Student: The target is a GNAT family acetyltransferase from Levilactobacillus brevis: MITIRPARADDDFSALAQLYLTAWQTSYQDMLPADFLNQLTVDQYHPEANWQHLFVAVNEQDQFVGVCSYGPSRRQRFASYGEINSIYLLPTQQRQGIGQRLMHAALGTLRANGFNRVVLWVLTDNQAAQQFYWHVGFRPTTVTMPQGPLNETAFVWLADEPSGDNGE

The starting minibinder is: MTIEELKKAVEESGLTLEELAEEAKDEMKEAYGFTEDMFDVDSPLGRALAFHALFIYLKERREQ

A model of the two together, with the target as the first chain:
Amino acid sequence: MITIRPARADDDFSALAQLYLTAWQTSYQDMLPADFLNQLTVDQYHPEANWQHLFVAVNEQDQFVGVCSYGPSRRQRFASYGEINSIYLLPTQQRQGIGQRLMHAALGTLRANGFNRVVLWVLTDNQAAQQFYWHVGFRPTTVTMPQGPLNETAFVWLADEPSGDNGE
Amino acid sequence: MTIEELKKAVEESGLTLEELAEEAKDEMKEAYGFTEDMFDVDSPLGRALAFHALFIYLKERREQ
């Protein structure tokens, strides 16, 4: 049984940093240089610095299997948006609905905090991630951002709420 | 390296954070073939890469 919950100040952030490292090395292995990814170490990840804006997925052995980071968007183009900064799952936990559960928890919290629109950035060539975000309810925009040989596309989620916010 | 050790390394460098960030990015470009726009802080990936560059650079300076 997997539990989705907010991170706590007393969580084992060294263990969570290991999740970040593992997820980085597996998620970007075909997109970032292997020499760069292989030299990364756990001490380069500091999830404790942002613990108040994390949801975690925990298995029955109290081990972290997923994490989602969220917060206000800091970009002028997306002023007043919430943002999903990252979502990472262990490879063995993918395609089991855990990612959707993490995302829904983060989106629910953002909505409760007054964000009726949420943005995320996804590599344009990462079709699996884009399908995942689509199924969560995100839709692509025409906004892109080059990242060297890579490119990112902005996806946007709109809260299902009757509102004057739709009144442009 | 902890966040506190990182802050101390910045202070001890004698450089501004901007100068350190530029030097760190230059080292990453040379070592791994990254380009400047890979460090665009308007994206979460760009921000993360910029932080990793700075962390690696400062860690290397401490070890010398």
């Amino acid at each position: 049984m997997i539990t989705i919950r907010p991170a706590r100040a007393d969580d084992d952030f060294s263990a969570l940093a290991q999740l970040y490292l593992t997820a980085w090395q597996t998620s970007y292995q075909d997109m970032l240089p292997a020499d760069f990814l292989n030299q990364l170490t756990v001490d380069q990840y500091h999830p404790e610095a942002n613990w108040q804006h994390l949801f975690v997925a925990v298995n029955e052995q109290d081990q972290f299997v997923g994490v989602c980071s969220y917060g206000p968007s800091r970009r002028q183009r997306f002023a007043s948006y919430g943002e999903i900064n990252s979502i990472y799952l262990l490879p063995t936990q993918q395609r089991q609905g855990i990612g959707q559960r993490l995302m829904h928890a983060a989106l629910g919290t953002l909505r409760a905090n007054g964000f009726n629109r949420v943005v995320l950035w996804v590599l344009t060539d990462n079709q699996a991630a884009q399908q995942f975000y689509w199924h969560v309810g995100f839709r692509p925009t025409t906004v892109t951002m080059p990242q060297g040989p890579l490119n990112e596309t902005a996806f946007v989620w709109l809260a299902d709420e009757p509102s004057g916010d739709n009144g442009e | 390296m902890t966040i506190e050790e990182l802050k101390k390394a910045v202070e001890e460098s004698g450089l501004t954070l901007e100068e350190l960030a530029e030097e760190a990015k230059d080292e990453m470009k040379e070592a791994y073939g990254f380009t400047e726009d890979m460090f665009d802080v308007d994206s979460p990936l760009g921000r993360a890469l910029a932080f990793h560059a700075l962390f690696i650079y400062l860690k290397e300076r401490r070890e010398q």

Tutor: Every structure here, and every gain, loss or tie, is a computational estimate rather than a measurement.

Student: Is leucine in place of the binder's Ile3 good or bad for binding?

Tutor: Good, by prediction, so it becomes the baseline. Both side chains rest against the target's His46 from the first helix, so the contacts don't explain the gain. Leucine's greater ease in helices may contribute.

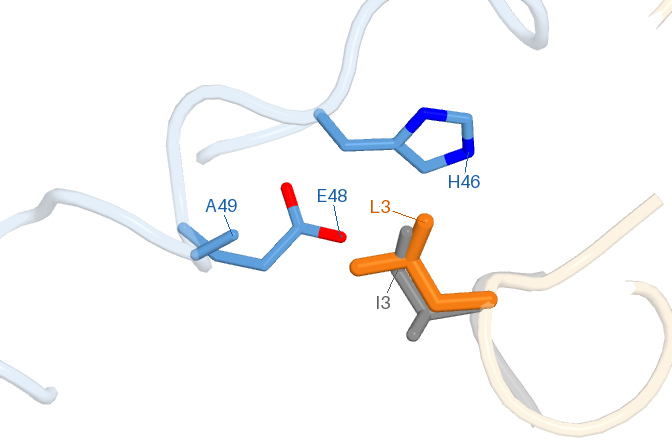
Leucine replacing Ile3 near the target's His46, Glu48 and Ala49, with the old side chain gray, the new one orange and target residues blue. Each close-up shows one of several predicted models, with close polar atoms joined by dashes; the description keeps to bonds found in a majority of the models.

Student: What happens to binding with arginine in place of Lys59?

Tutor: It likely goes down, so lysine stays. In the third helix, lysine forms a salt bridge with the target's Asp43. Arginine hydrogen-bonds to the target's Thr41 instead, apparently a poor exchange despite keeping the charge.

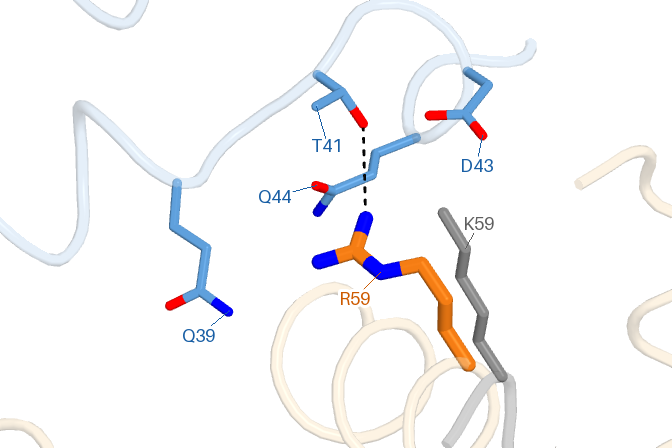
Arginine replacing Lys59 near the target's Thr41 and Asp43.

Student: Does glutamine in place of Phe55 outperform the baseline?

Tutor: It is predicted to, and it carries forward. Phenylalanine in the third helix lies against the target's Asp43, Gln44 and His46. Glutamine hydrogen-bonds to His46 and the backbone of Gln44, suggesting that this polar patch prefers a slimmer, polar partner.

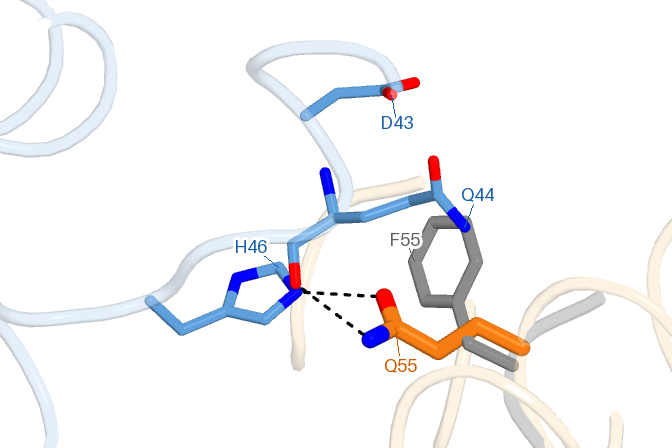
Glutamine replacing Phe55 near the target's Asp43, Gln44 and His46.

Student: Which binds more strongly, the baseline or a variant with isoleucine in place of Asp40?

Tutor: The baseline, by a wide predicted margin. This loop aspartate only grazes the target's Arg75 and Met145, yet isoleucine leaves no reliable pose. Perhaps branching so near the backbone distorts the loop.

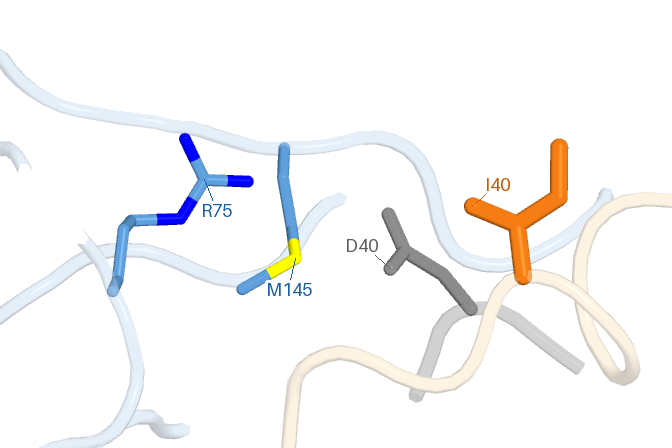
Isoleucine replacing Asp40, overlaid on the earlier pose near the target's Arg75 and Met145.

Student: Do glycine in place of Asp40 and valine in place of Asp42 strengthen or weaken the complex?

Tutor: They are predicted to weaken it greatly, and no pose is dependable. Asp42's salt bridge to the target's Arg75 is removed, and glycine may loosen the loop, but neither change can be blamed individually.

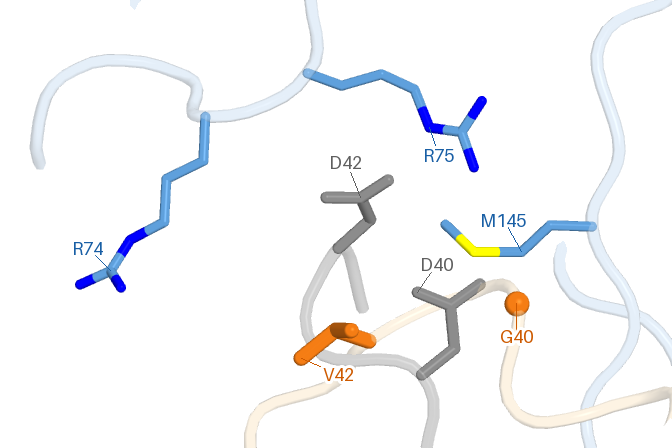
Glycine and valine replacing Asp40 and Asp42, overlaid on the earlier pose near the target's Arg74, Arg75 and Met145.

Student: Are lysine in place of Glu27 and isoleucine in place of His52 good or bad for binding?

Tutor: Good, the predictions say, and both join the baseline. Position 27, in the second helix, has no lasting target contact either way. Isoleucine in the third helix keeps histidine's contacts with the target's Trp24, Leu40, Gln44 and Tyr45, and adds Phe36. A nonpolar side chain plausibly suits this greasy pocket, though the credit belongs to the pair.

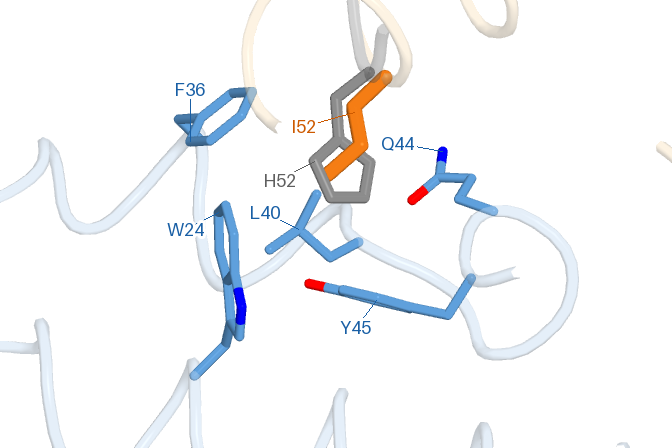
Isoleucine replacing His52 among the target's Trp24, Phe36, Leu40, Gln44 and Tyr45.

Student: What happens with histidine in place of Gln55?

Tutor: Binding likely stays put, and glutamine remains. Histidine trades glutamine's hydrogen bonds for packing against the target's Asp43 and Gln44. Those bonds seem dispensable when the replacement is polar and fairly compact.

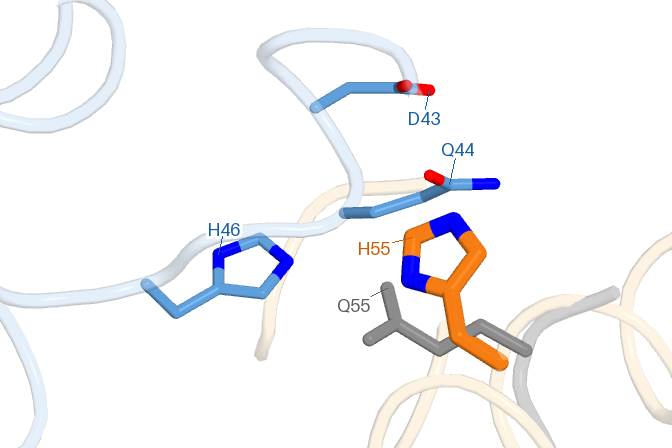
Histidine replacing Gln55 near the target's Asp43, Gln44 and His46.

Student: Does alanine in place of Asp40 beat the baseline?

Tutor: No, predicted binding is on par, so aspartate stays. Both touch the target's Met145. The charge appears unnecessary here, which points to shape as isoleucine's problem.

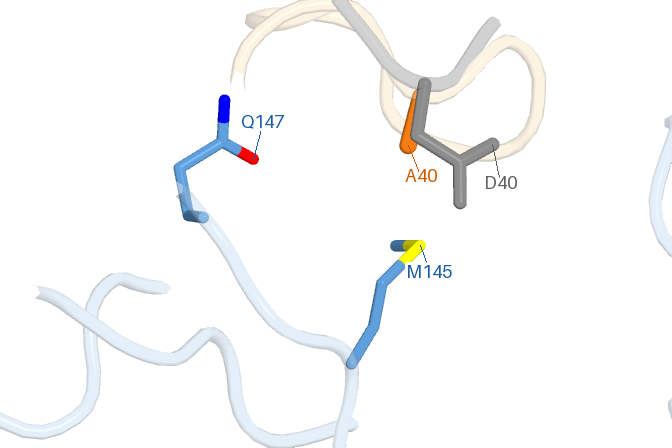
Alanine replacing Asp40 near the target's Met145 and Gln147.

Student: How does tyrosine in place of Gln55 rank against the baseline?

Tutor: The baseline is predicted to bind far more strongly. Tyrosine hydrogen-bonds to the target's Asp43 but gives up glutamine's bonds, and the binder's Met1 loses backbone hydrogen bonds to the target's Asp43 and His46. The large ring may crowd this patch.

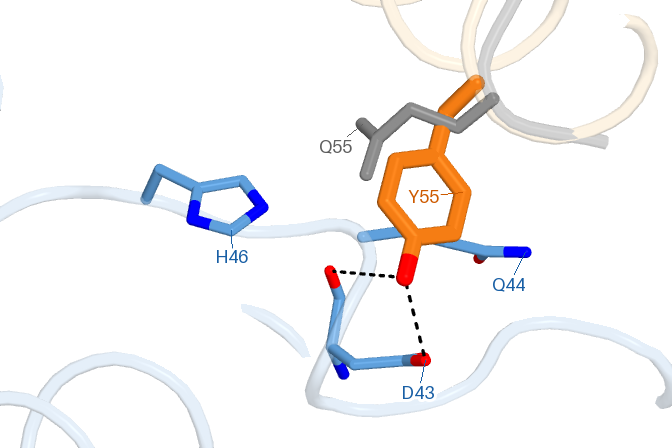
Tyrosine replacing Gln55 near the target's Asp43, Gln44 and His46.

Student: Does leucine in place of Asp37 strengthen or weaken the complex?

Tutor: It weakens it sharply in the predictions, leaving no trustworthy pose. This loop aspartate rests on the target's Pro146 and hydrogen-bonds to the backbone of Gly148. A nonpolar side chain probably suits that exposed backbone poorly.

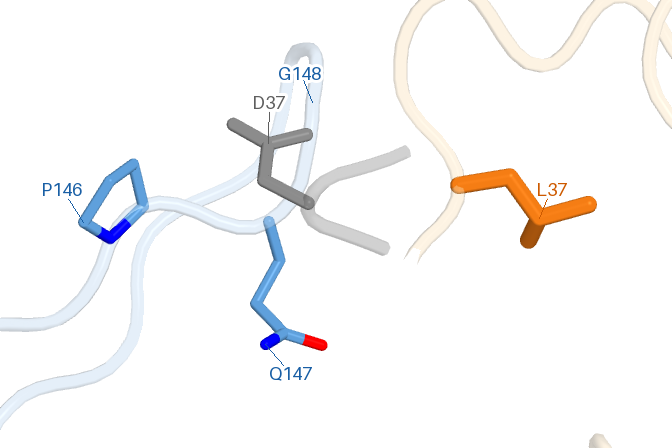
Leucine replacing Asp37, overlaid on the earlier pose near the target's Pro146, Gln147 and Gly148.

Student: Is glutamate in place of Asp37 good or bad?

Tutor: Neither, by prediction, so the baseline stands. Glutamate leaves the target's Pro146 and Gly148 and lies against its Gln147. Keeping an acidic group may matter more than that particular hydrogen bond.

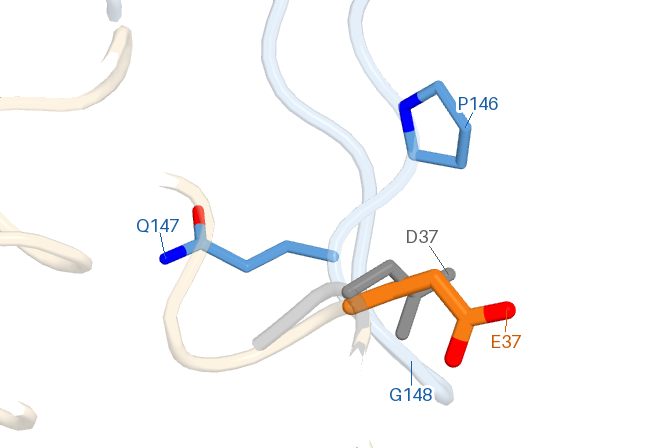
Glutamate replacing Asp37 near the target's Pro146, Gln147 and Gly148.

Student: What happens with asparagine in place of Met1 and leucine in place of Asp40?

Tutor: Binding likely goes down, and neither is kept. Methionine's backbone hydrogen-bonds to the target's Asp43 and His46, whereas asparagine only brushes them. Leucine keeps the contact with the target's Met145 and adds Pro146. The loosened chain end may be responsible, but the effects can't be separated.

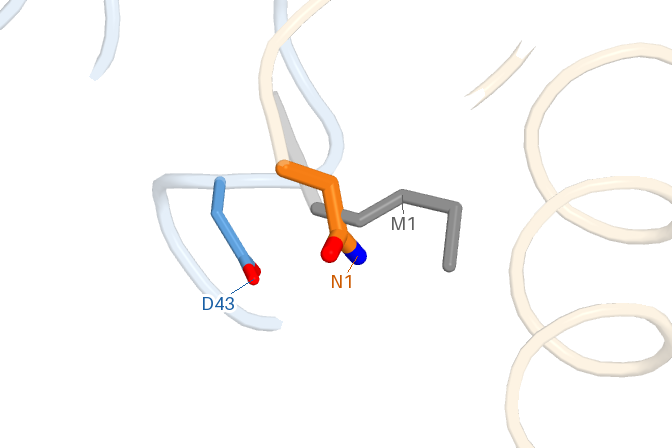
Asparagine replacing Met1 near the target's Asp43.

Student: Does a variant with asparagine in place of Asp37 and glutamate in place of Asp40 outperform the baseline?

Tutor: No, its predicted binding is much weaker. The pose shifts, and these loop positions lose their hold on the target's Met145, Pro146 and Gly148. That fits a need for an acid at 37, although the glutamate at 40 could also be responsible.

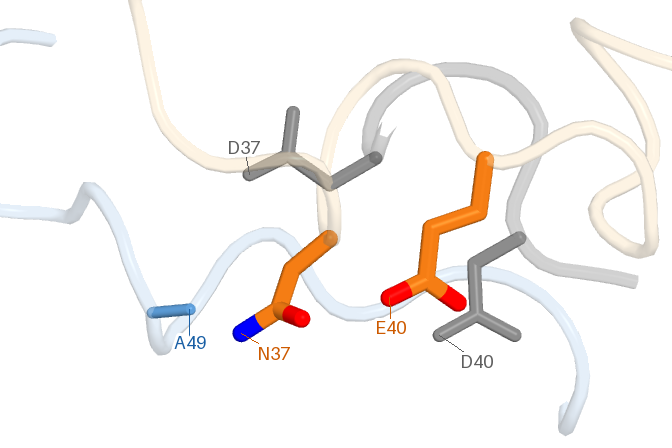
Asparagine and glutamate replacing Asp37 and Asp40, with the old binder overlaid on the new pose and the target's Ala49 drawn.

Student: Which is stronger, the baseline or histidine in place of Met28?

Tutor: The baseline is expected to be far stronger. Methionine in the second helix leans on the target's Phe36, while histidine yields no convincing pose. A rigid, polar ring probably cannot replace that flexible, nonpolar contact.

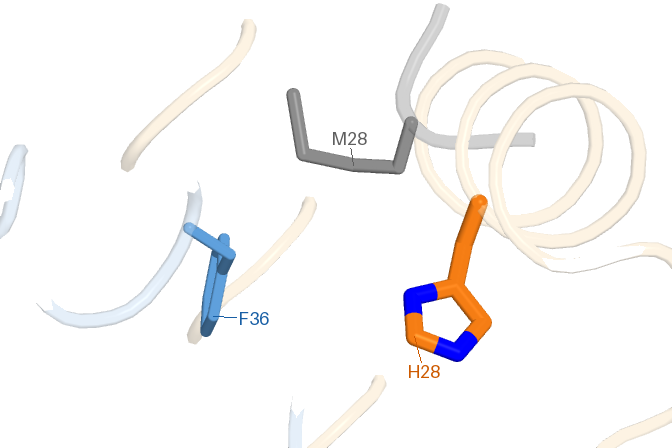
Histidine replacing Met28, overlaid on the earlier pose near the target's Phe36.

Student: Does alanine in place of Asp42 strengthen or weaken the complex?

Tutor: Neither, in the predictions, so aspartate stays. In this baseline it only skims the target's Arg74, Arg75, Trp121 and Met145, while alanine packs against Arg75. The earlier salt bridge therefore looks optional.

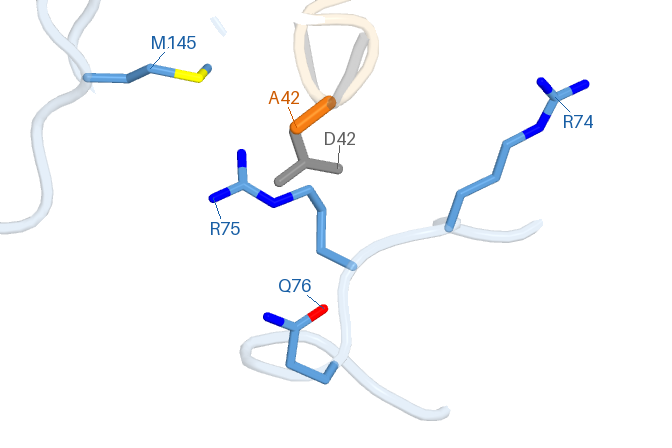
Alanine replacing Asp42 near the target's Arg74, Arg75, Gln76 and Met145.

Student: Is arginine in place of Gln55 good or bad?

Tutor: Bad for predicted binding, so glutamine stays. Arginine touches the target's Gln44 and His46 without glutamine's hydrogen bonds, and the binder's Leu3 and Phe51 lose contact with His46. Its length may disturb those neighbors.

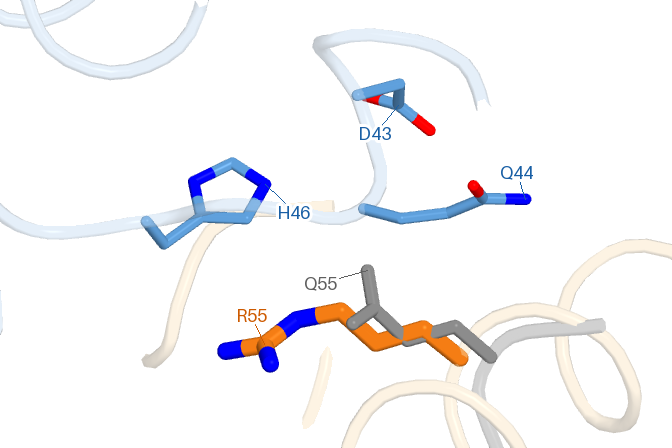
Arginine replacing Gln55 near the target's Asp43, Gln44 and His46.

Student: What happens with serine in place of Thr2?

Tutor: Binding likely holds steady, and threonine is kept. Near the start of the chain, both hardly reach the target's His46, so dropping a methyl group probably matters little.

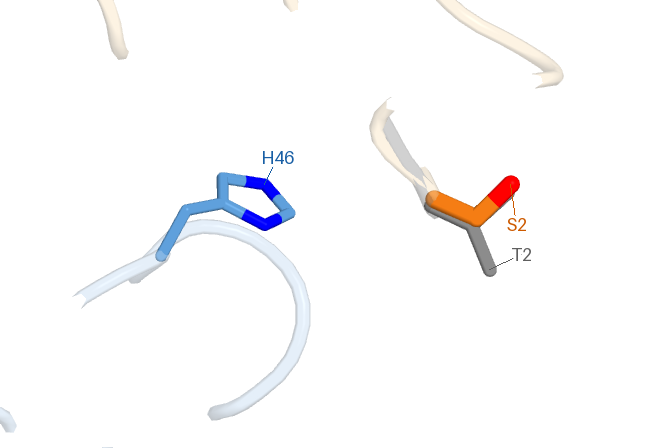
Serine replacing Thr2 near the target's His46.

Student: Which design is best overall?

Tutor: The one carrying Leu3, Lys27, Ile52 and Gln55, which is predicted to bind far better than the start: MTLEELKKAVEESGLTLEELAEEAKDKMKEAYGFTEDMFDVDSPLGRALAFIALQIYLKERREQ

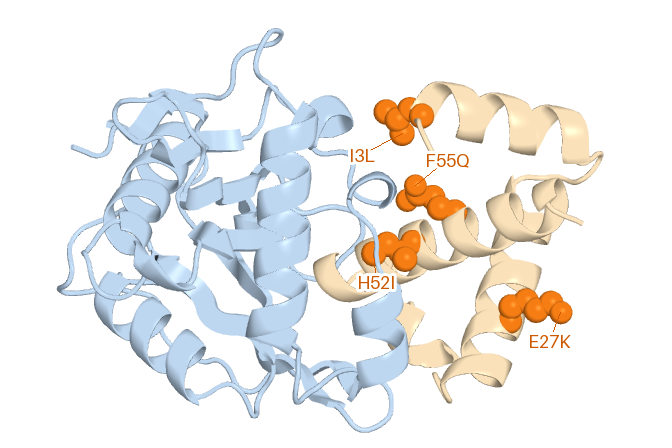
The final complex, with the target pale blue, the binder pale orange and side chains that differ from the start as orange spheres.

Student: What does this target want from a binder?

Tutor: The predictions favor a nonpolar center. The binder's Leu45, Ala48, Leu49 and Ile52 cover the target's Trp24, while its Met28, Tyr32 and Phe34 gather around the target's Phe36. Of these positions, only 28 and 52 are varied here.

Along the target's Asp43 to His46, they favor a modestly sized polar residue at binder position 55, glutamine or histidine, supported by Leu3 and the backbone of Met1. Lysine is preferred to arginine at 59.

Facing the target's Met145 to Gly148, they favor an acid at binder position 37, while 40 and 42 each tolerate alanine. They argue against phenylalanine, tyrosine or arginine at 55, histidine at 28, leucine at 37 and isoleucine at 40.